Fitting a nanobody to a DUF2283 domain-containing protein

The site on this DUF2283 domain-containing protein mixes greasy leucines and phenylalanines with acidic side chains and exposed backbone. A binder has to cover the greasy parts without leaving polar groups buried and unpaired. Every structure and binding effect described here is predicted by computation, not measured.

The target: MSFPRTAGCPSWCAEPHQEPGRPHFANLDLVEHLDDSDCLVEVNVQQFDGRGVVLVLFTDRDGEISRVEMSQEAAGVVGYILREFDRRGAKEFGHLLFEAAQLLEVTQ

The starting nanobody: QVQLVESGGGLVQAGGSLRLSCAASGFDISYAFTAWYRQAPGKEREWVAAISNISGSLKYADSVKGRFTISRDNAKNTVYLQMNSLKPEDTAVYYCYVRSYESYWGQGTQVTVSA

This is the structural model for those sequences.
């Protein structure tokens, strides 16, 4: 069973949009936490009224969630910079941030 | 409306296996972060296993690595947790968790592992 899409819904969007006012949203991937393997780190993309943001969610083992919101532009720049670092996790995180920014840029 | 229905819990002896299922309706799990959590008596809820949405990357808590396997069947809109080599310390209520923009939780299914 598939859910209907609204007009203008990006192909990456996983939000069902059964109610108005919901942004477009998708979880792109999980990444390794550099210091704590028991912490879940998500890179997500969100778009509302044509304005995109990249969300990074940190969920610790106790279920506590911290979030960092980045503009499309910031995610692109930070992602590009992190890709130059040859540390496991940082390079992977950088690729994901850059990919998230690219998705938002081409999805208008 | 979104519903998550867990099944497959029960009583099993140590060393045994169970397979949990979480059937979703009103939501397409192929586009969502999905995870299993558990809560043992007197303890806080903790994540056990997760699948990322787009990439399908998997992560497991250290206490279950090599014993548990999370998977999903997008055609059936269902997430699974295969639990092998069960130990008494795995006794808990297991919850299905799905997140898009909003978070959704199942009602939980009891798993009891006897020595």
């Amino acid at each position: 069973m598939s859910f209907p899409r609204t007009a203008g819904c990006p192909s990456w969007c996983a939000e069902p949009h059964q109610e108005p006012g919901r942004p477009h949203f998708a979880n792109l991937d999980l990444v390794e936490h550099l210091d704590d393997s028991d912490c879940l780190v998500e890179v997500n993309v969100q778009q509302f009224d044509g304005r995109g943001v990249v969300l990074v969610l940190f969920t610790d083992r106790d279920g506590e969630i911290s979030r960092v919101e980045m503009s499309q532009e910031a995610a692109g720049v930070v992602g590009y910079i992190l890709r130059e670092f040859d540390r496991r996790g940082a390079k992977e995180f950088g690729h994901l941030l850059f990919e998230a920014a690219q998705l938002l840029e081409v999805t208008q | 409306q979104v519903q998550l229905v867990e099944s497959g819990g029960g009583l099993v002896q140590a060393g045994g296996s169970l397979r949990l299922s979480c059937a979703a309706s009103g939501f397409d799990i192929s586009y969502a972060f999905t995870a299993w959590y558990r809560q043992a008596p007197g303890k806080e809820r903790e994540w056990v296993a997760a699948i990322s949405n787009i990439s399908g990357s998997l992560k497991y808590a250290d206490s279950v690595k090599g014993r548990f396997t999370i998977s999903r069947d997008n055609a059936k809109n269902t997430v699974y947790l295969q639990m092998n080599s069960l130990k008494p310390e795995d006794t808990a209520v297991y919850y299905c968790y799905v997140r898009s923009y909003e978070s959704y939780w199942g009602q939980g299914t009891q798993v009891t592992v006897s020595a």

Numbering runs sequentially along each chain, without an antibody scheme. All mutations are in the nanobody, and each variant is built on and compared with the running best.

1. What do Phe33 to Leu and Ser52 to Gly do? Phe33 in CDR1 rests against target Asn27, Leu30, Leu40 and Glu42, while Ser52 in CDR2 hydrogen-bonds to target Asp29. Result: predicted binding is about the same, and the starting design stays. Leu33 keeps only Leu30 and Glu42, and CDR2 loses backbone bonds. Framework Trp47 gains one to target Arg61, perhaps compensating.

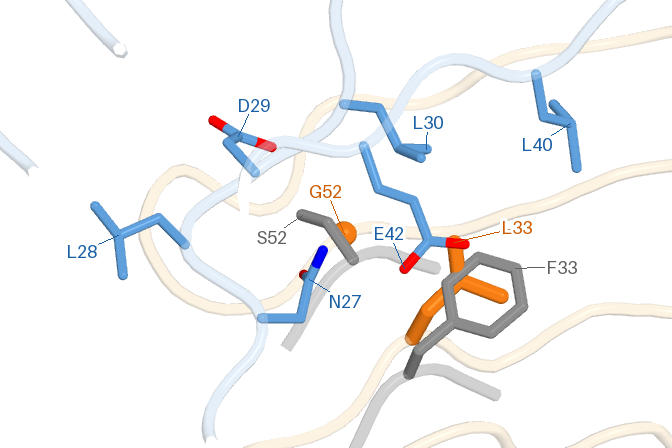
Phe33 to Leu and Ser52 to Gly near target Asp29, Leu30 and Glu42, with old side chains gray, new ones orange and target residues blue. Throughout, dashed lines are the polar contacts of just the one model drawn; the discussion ignores those that don't recur across predictions.

2. How do Ser52 to Asp and Glu102 to Asp fare? Ser52 bonds to target Asp29, and Glu102 in CDR3 forms a salt bridge with target Arg22. Result: the calculation disfavors the pair. Asp102 keeps the bridge but lies near target Glu19. Asp52 sets an acid against Asp29, a plausible source of repulsion, and nearby backbone bonds to target Asn27 disappear.

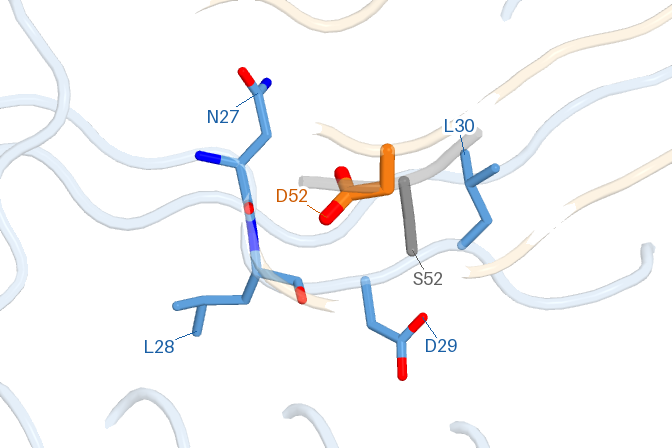
Ser52 to Asp beside target Asn27, Asp29 and Leu30.

3. What about Ala32 to Trp with Ser52 to Gly? Ala32 in CDR1 has no lasting target contact, while Ser52 touches target Asp29 and Leu30. Result: this variant is predicted to bind better and becomes the running best. Trp32 hydrogen-bonds to the backbone of target Ala14, and Trp47 to that of target Asp60 and Arg61. Variant 1 also had Gly52, so the difference probably lies in adding Trp32, keeping Phe33, or both.

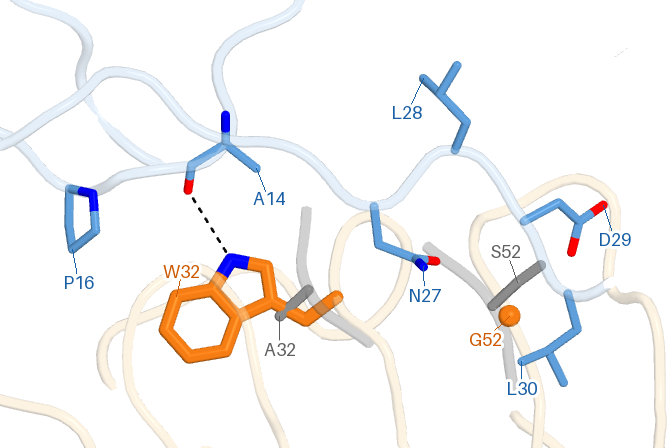
Ala32 to Trp and Ser52 to Gly, with target Ala14, Pro16 and Asp29.

4. What happens with Ser100 to Tyr and Tyr101 to Ile? Both CDR3 residues hydrogen-bond to target Glu15, and Tyr101 also lies against target Pro23 and Phe25. Result: predicted binding is far weaker. Tyr100 still bonds to Glu15 and reaches target Pro16 and Arg22, but Ile101 loses Glu15. Moving the ring one position along may unsettle the loop's fit.

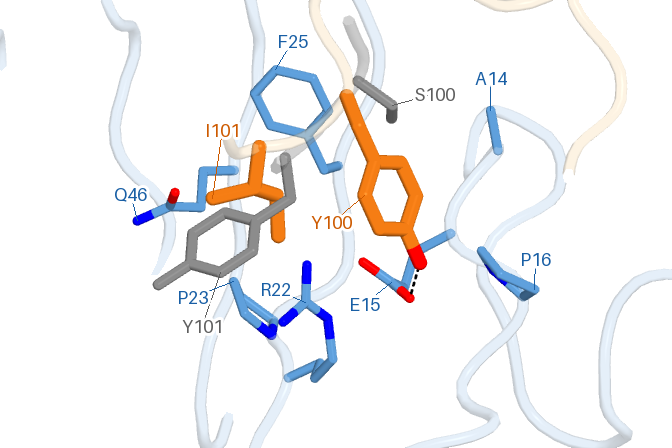
Ser100 to Tyr and Tyr101 to Ile among target Glu15, Arg22, Pro23 and Phe25.

5. How does the site respond to Phe27 to Trp, Tyr31 to Arg and Ser100 to Phe? The old residues touch target Phe3, Ala14 and Glu15, respectively. Result: the variant is predicted to bind worse. Trp27 shifts to target Pro16 and Gln18. Arg31 bonds to the backbone of target Ser11 but approaches the like-charged target Arg5, and Phe100 cannot hydrogen-bond to Glu15 through its ring. Either drawback could contribute.

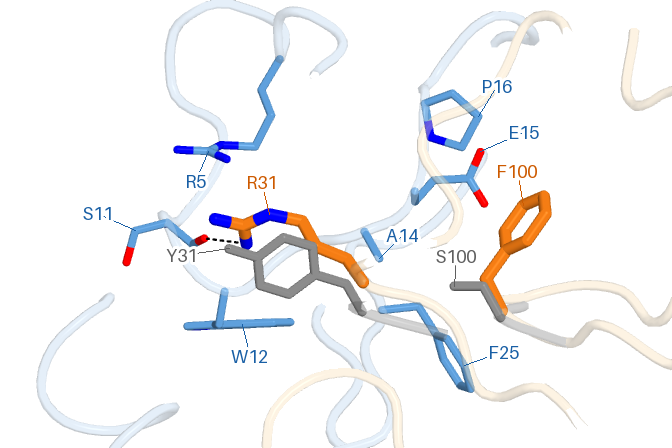
Tyr31 to Arg and Ser100 to Phe near target Arg5, Ser11 and Glu15.

6. What follows from Trp32 to Phe and Ala50 to Met? Trp32 bonds to the backbone of target Ala14, and Ala50 in CDR2 touches target Leu40. Result: the calculation strongly disfavors this variant. Phe32 touches Ala14 but has no ring NH to donate. Met50 reaches target Leu30, while Trp47 loses backbone bonds to target Asp60 and Arg61, so the added bulk may push the framework away.

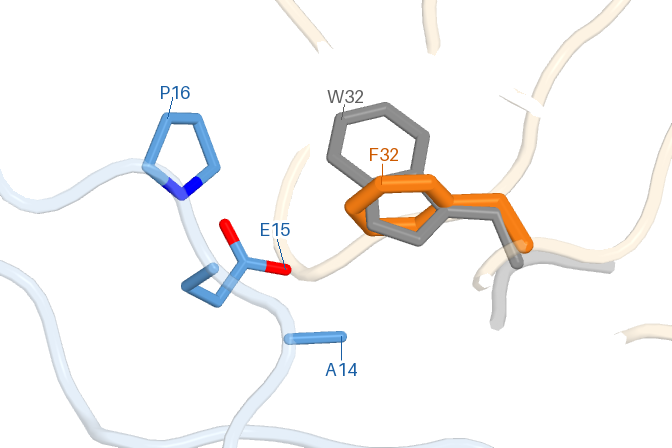
Trp32 to Phe beside target Ala14, Glu15 and Pro16.

7. And Ala50 to Leu with Arg99 to Lys? Ala50 sits against target Leu40, and Arg99 in CDR3 forms a salt bridge with target Glu42. Result: predicted binding is much weaker. The complex is too uncertain to read contacts from. Crowding at position 50 and loss of arginine's broad, forked charged group are only guesses at the cause.

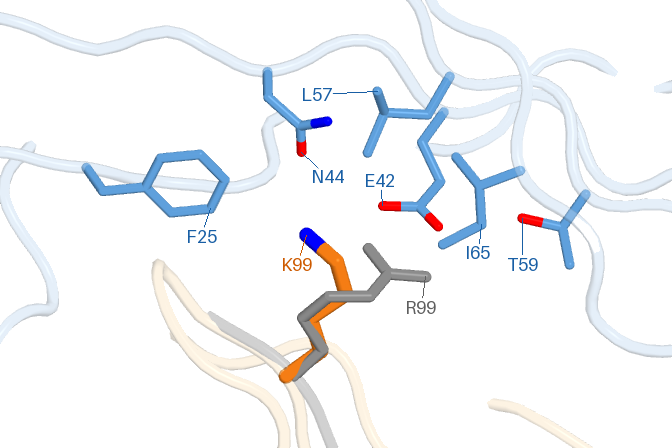
Arg99 to Lys, with target Glu42, Leu57 and Ile65.

8. Where do Gly26 to Val, Ala50 to Tyr and Ser100 to Tyr lead? Gly26 grazes target Phe3 and Pro16, Ala50 touches target Leu40, and Ser100 bonds to target Glu15. Result: this combination is predicted to bind far worse. Val26 adds little, and Tyr100 loses Glu15. Tyr50 bonds to the backbone of target Leu30, but framework contacts slip, again suggesting limited room at position 50.

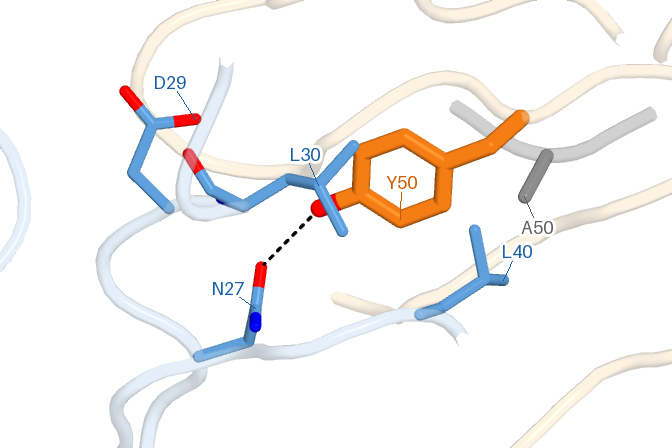
Ala50 to Tyr near target Leu30 and Leu40.

9. What comes of Ser57 to Thr and Ser100 to Asn? Ser57 in CDR2 bonds to target Asp29 and touches target Leu30, while Ser100 bonds to target Glu15. Result: the calculation favors the pair, making this the running best. Thr57 keeps Leu30. Asn100 keeps Glu15 and adds hydrogen bonds to the backbone of target Phe25 and Asn27. Its amide can both donate and accept, which likely suits this exposed strand, though Thr57 may contribute too.

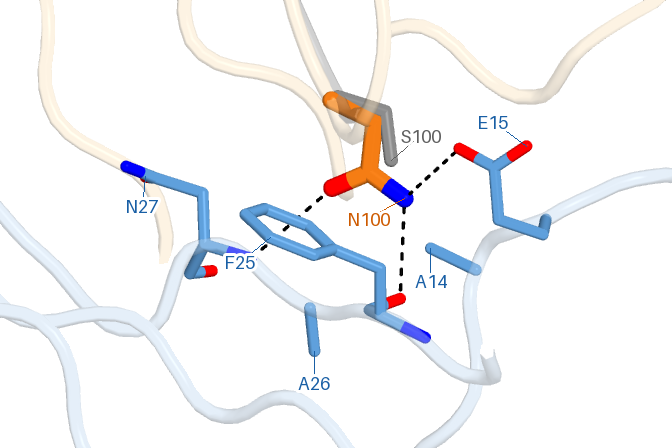
Ser100 to Asn with target Glu15, Phe25 and Asn27.

10. What is the effect of Ile54 to Leu, Lys59 to Arg and Glu102 to Asp? In CDR2, Ile54 touches target Leu28 and Asp29, and Lys59 touches target Leu40. Glu102 pairs with target Arg22. Result: predicted binding is stronger, and all three mutations carry forward. Leu54 loses contact, and Asp102 keeps the salt bridge. Arg59 spreads over target Glu32, Leu34 and Leu40 and bonds to the backbone of target Asp36 and Cys39, making it the likeliest contributor.

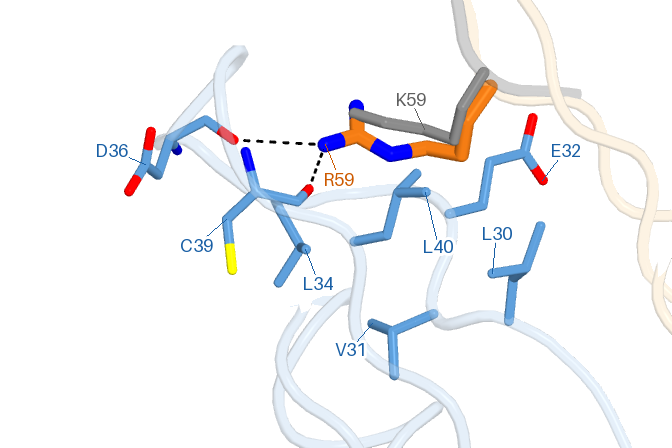
Lys59 to Arg among target Glu32, Leu34, Asp36, Cys39 and Leu40.

11. How do Asn100 to Ser and Tyr101 to Leu compare? Asn100 bonds to target Glu15, Phe25 and Asn27, while Tyr101 covers target Glu15, Arg22, Pro23 and Phe25. Result: the variant is predicted to bind worse. Leu101 keeps the same partners, but Ser100 retains only Glu15. The missing bonds to the strand's backbone are a likely cost.

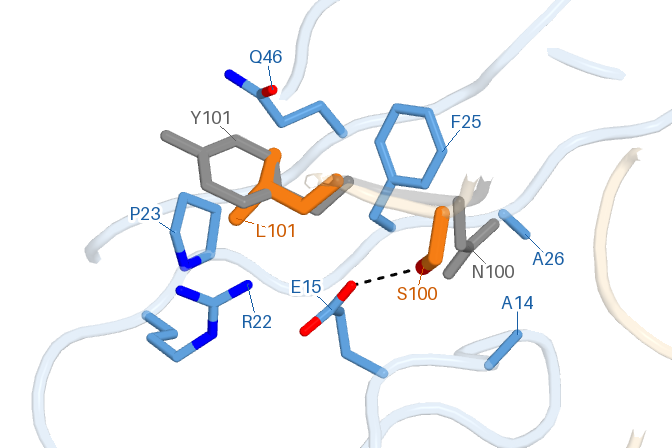
Asn100 to Ser and Tyr101 to Leu near target Glu15, Arg22 and Phe25.

12. What do Ala50 to Pro, Leu54 to Arg and Tyr97 to Leu bring? Ala50 touches target Leu40, Leu54 has no stable partner, and Tyr97 in CDR3 brushes target Ile65. Result: the calculation disfavors them. Arg54 gains a salt bridge with target Glu99, Pro50 reaches target Leu30, and Leu97 makes no lasting contact. Proline may distort its strand, but the contacts give no clear explanation.

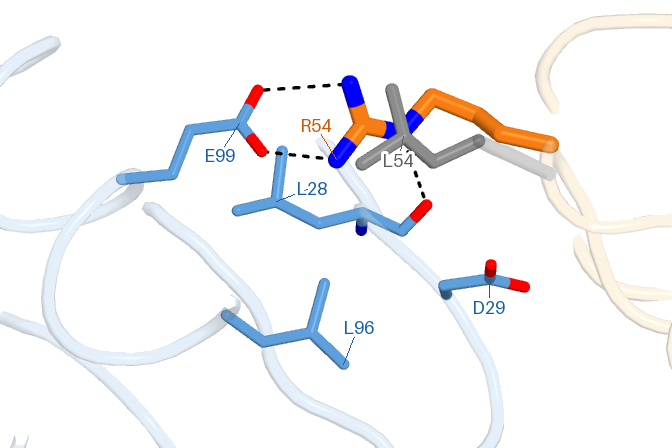
Leu54 to Arg with target Leu28, Asp29 and Glu99.

13. What about Asn53 to His, Thr57 to Gln and Asn100 to His? Both asparagines bond to the backbone of target Asn27, and Thr57 now bonds to target Asp29. Result: predicted binding is far weaker. His53 still contacts Asn27, but Gln57 only skims the surface. His100 bonds to target Glu15 and Arg22 and gives up the strand's backbone. The larger side chains probably fit these short-range bonds poorly.

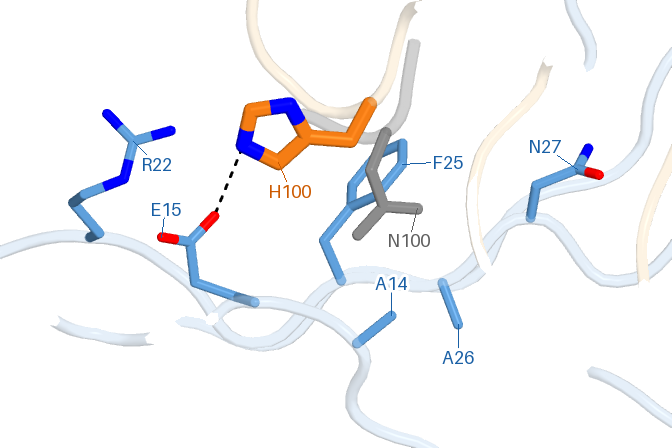
Asn100 to His near target Glu15, Arg22, Phe25 and Asn27.

14. What happens with Tyr31 to Gln and Leu54 to His? Tyr31 lightly touches target Ala14 and Asn27, and Leu54 has no regular contact. Result: the calculation sees little difference, and the running best stays. Gln31 rests against Ala14, while His54 remains unengaged. Neither position appears to carry much of this interface.

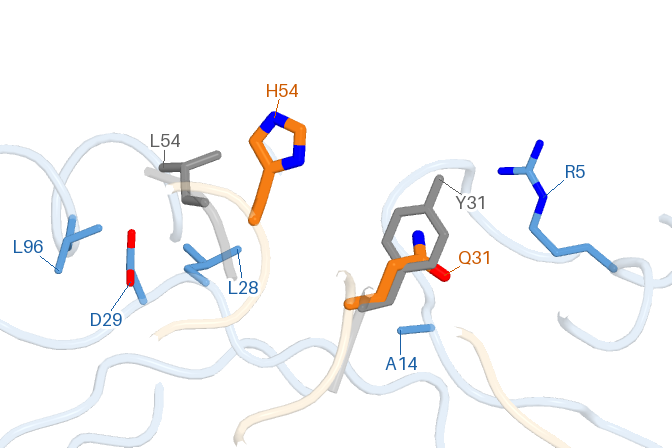
Tyr31 to Gln and Leu54 to His, with target Ala14, Leu28 and Asp29.

15. How do Tyr31 to Met, Phe33 to Leu and Gly56 to Val fare? Tyr31 grazes target Ala14, Phe33 contacts target Leu30 and Glu42, and Gly56 in CDR2 has no steady partner. Result: this variant is predicted to bind much worse. Met31 touches Ala14 and Leu33 keeps its partners, but Ser55 loses its bond to target Asp29. Since Leu33 was tolerated in variant 1, Val56 is the suspect, perhaps straining a turn that needs glycine's flexibility.

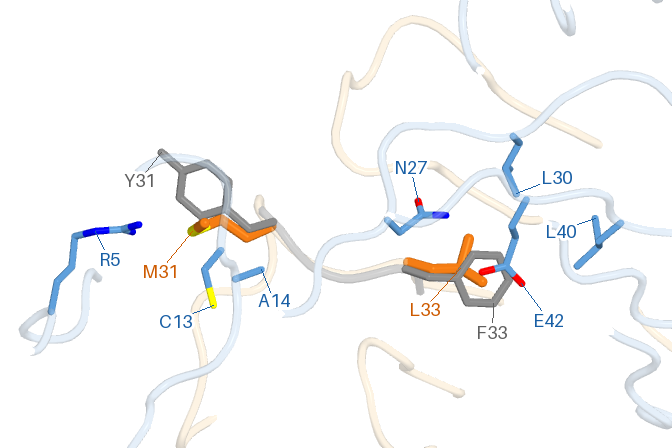
Tyr31 to Met and Phe33 to Leu near target Ala14, Leu30 and Glu42.

16. What do Asn53 to Gly and Tyr101 to Thr do? Asn53 bonds to target Asn27 and touches target Leu28, while Tyr101 spans target Glu15, Arg22, Pro23 and Phe25. Result: predicted binding is weaker. Gly53 bonds to Asn27 through its own backbone but loses Leu28. Thr101 bonds to Glu15 but misses Phe25. Reduced cover of these greasy residues may be the reason.

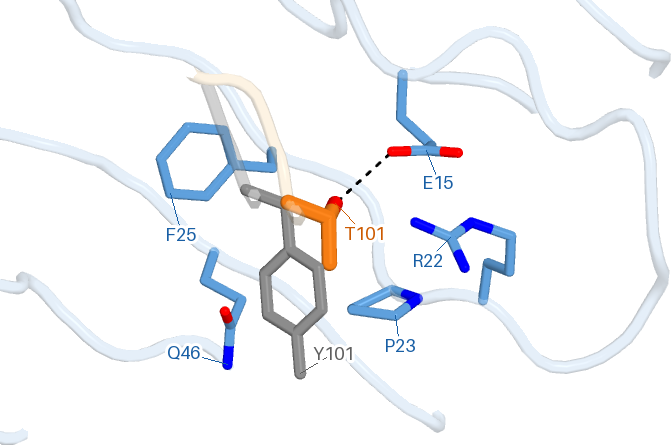
Tyr101 to Thr beside target Glu15, Arg22, Pro23 and Phe25.

The overall best is variant 10, predicted to bind far better than the start and with a confidently modelled interface. It carries Trp32, Gly52, Leu54, Thr57, Arg59, Asn100 and Asp102.

Its sequence: QVQLVESGGGLVQAGGSLRLSCAASGFDISYWFTAWYRQAPGKEREWVAAIGNLSGTLRYADSVKGRFTISRDNAKNTVYLQMNSLKPEDTAVYYCYVRNYDSYWGQGTQVTVSA

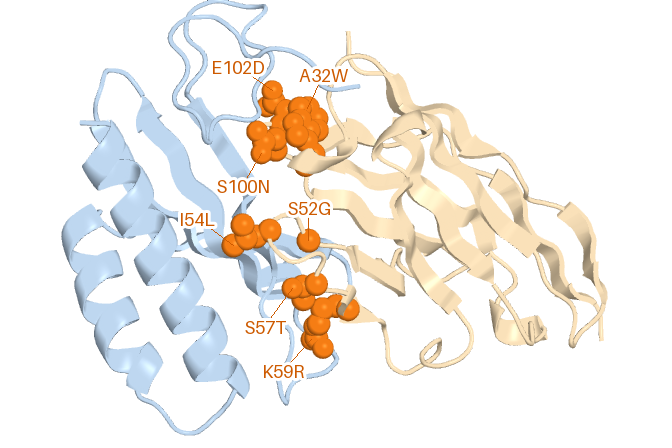
The final complex, target pale blue and nanobody pale orange, with side chains that differ from the start as orange spheres.

What does this target want? The predictions favor side chains that hydrogen-bond to its exposed backbone: Trp32 to target Ala14, Asn53 and Asn100 to the target strand around Asn27, and Arg59 to target Asp36 and Cys39. Around these, the favored design keeps Tyr101 over target Pro23 and Phe25, Phe33 against target Leu30, and Trp47 against target Leu40 and Arg61. Small hydroxyl side chains at 55 and 57 meet target Asp29. Arg99 pairs with target Glu42, and acids at 46 and 102 pair with target Arg61 and Arg22.

The predictions also favor keeping Ala50 and Gly56, and avoiding rings at 100, smaller replacements for Tyr101, and an acid at 52. Because every mutation came with others, these preferences are inferences from combinations, best supported where they recur, as at positions 50, 100 and 101.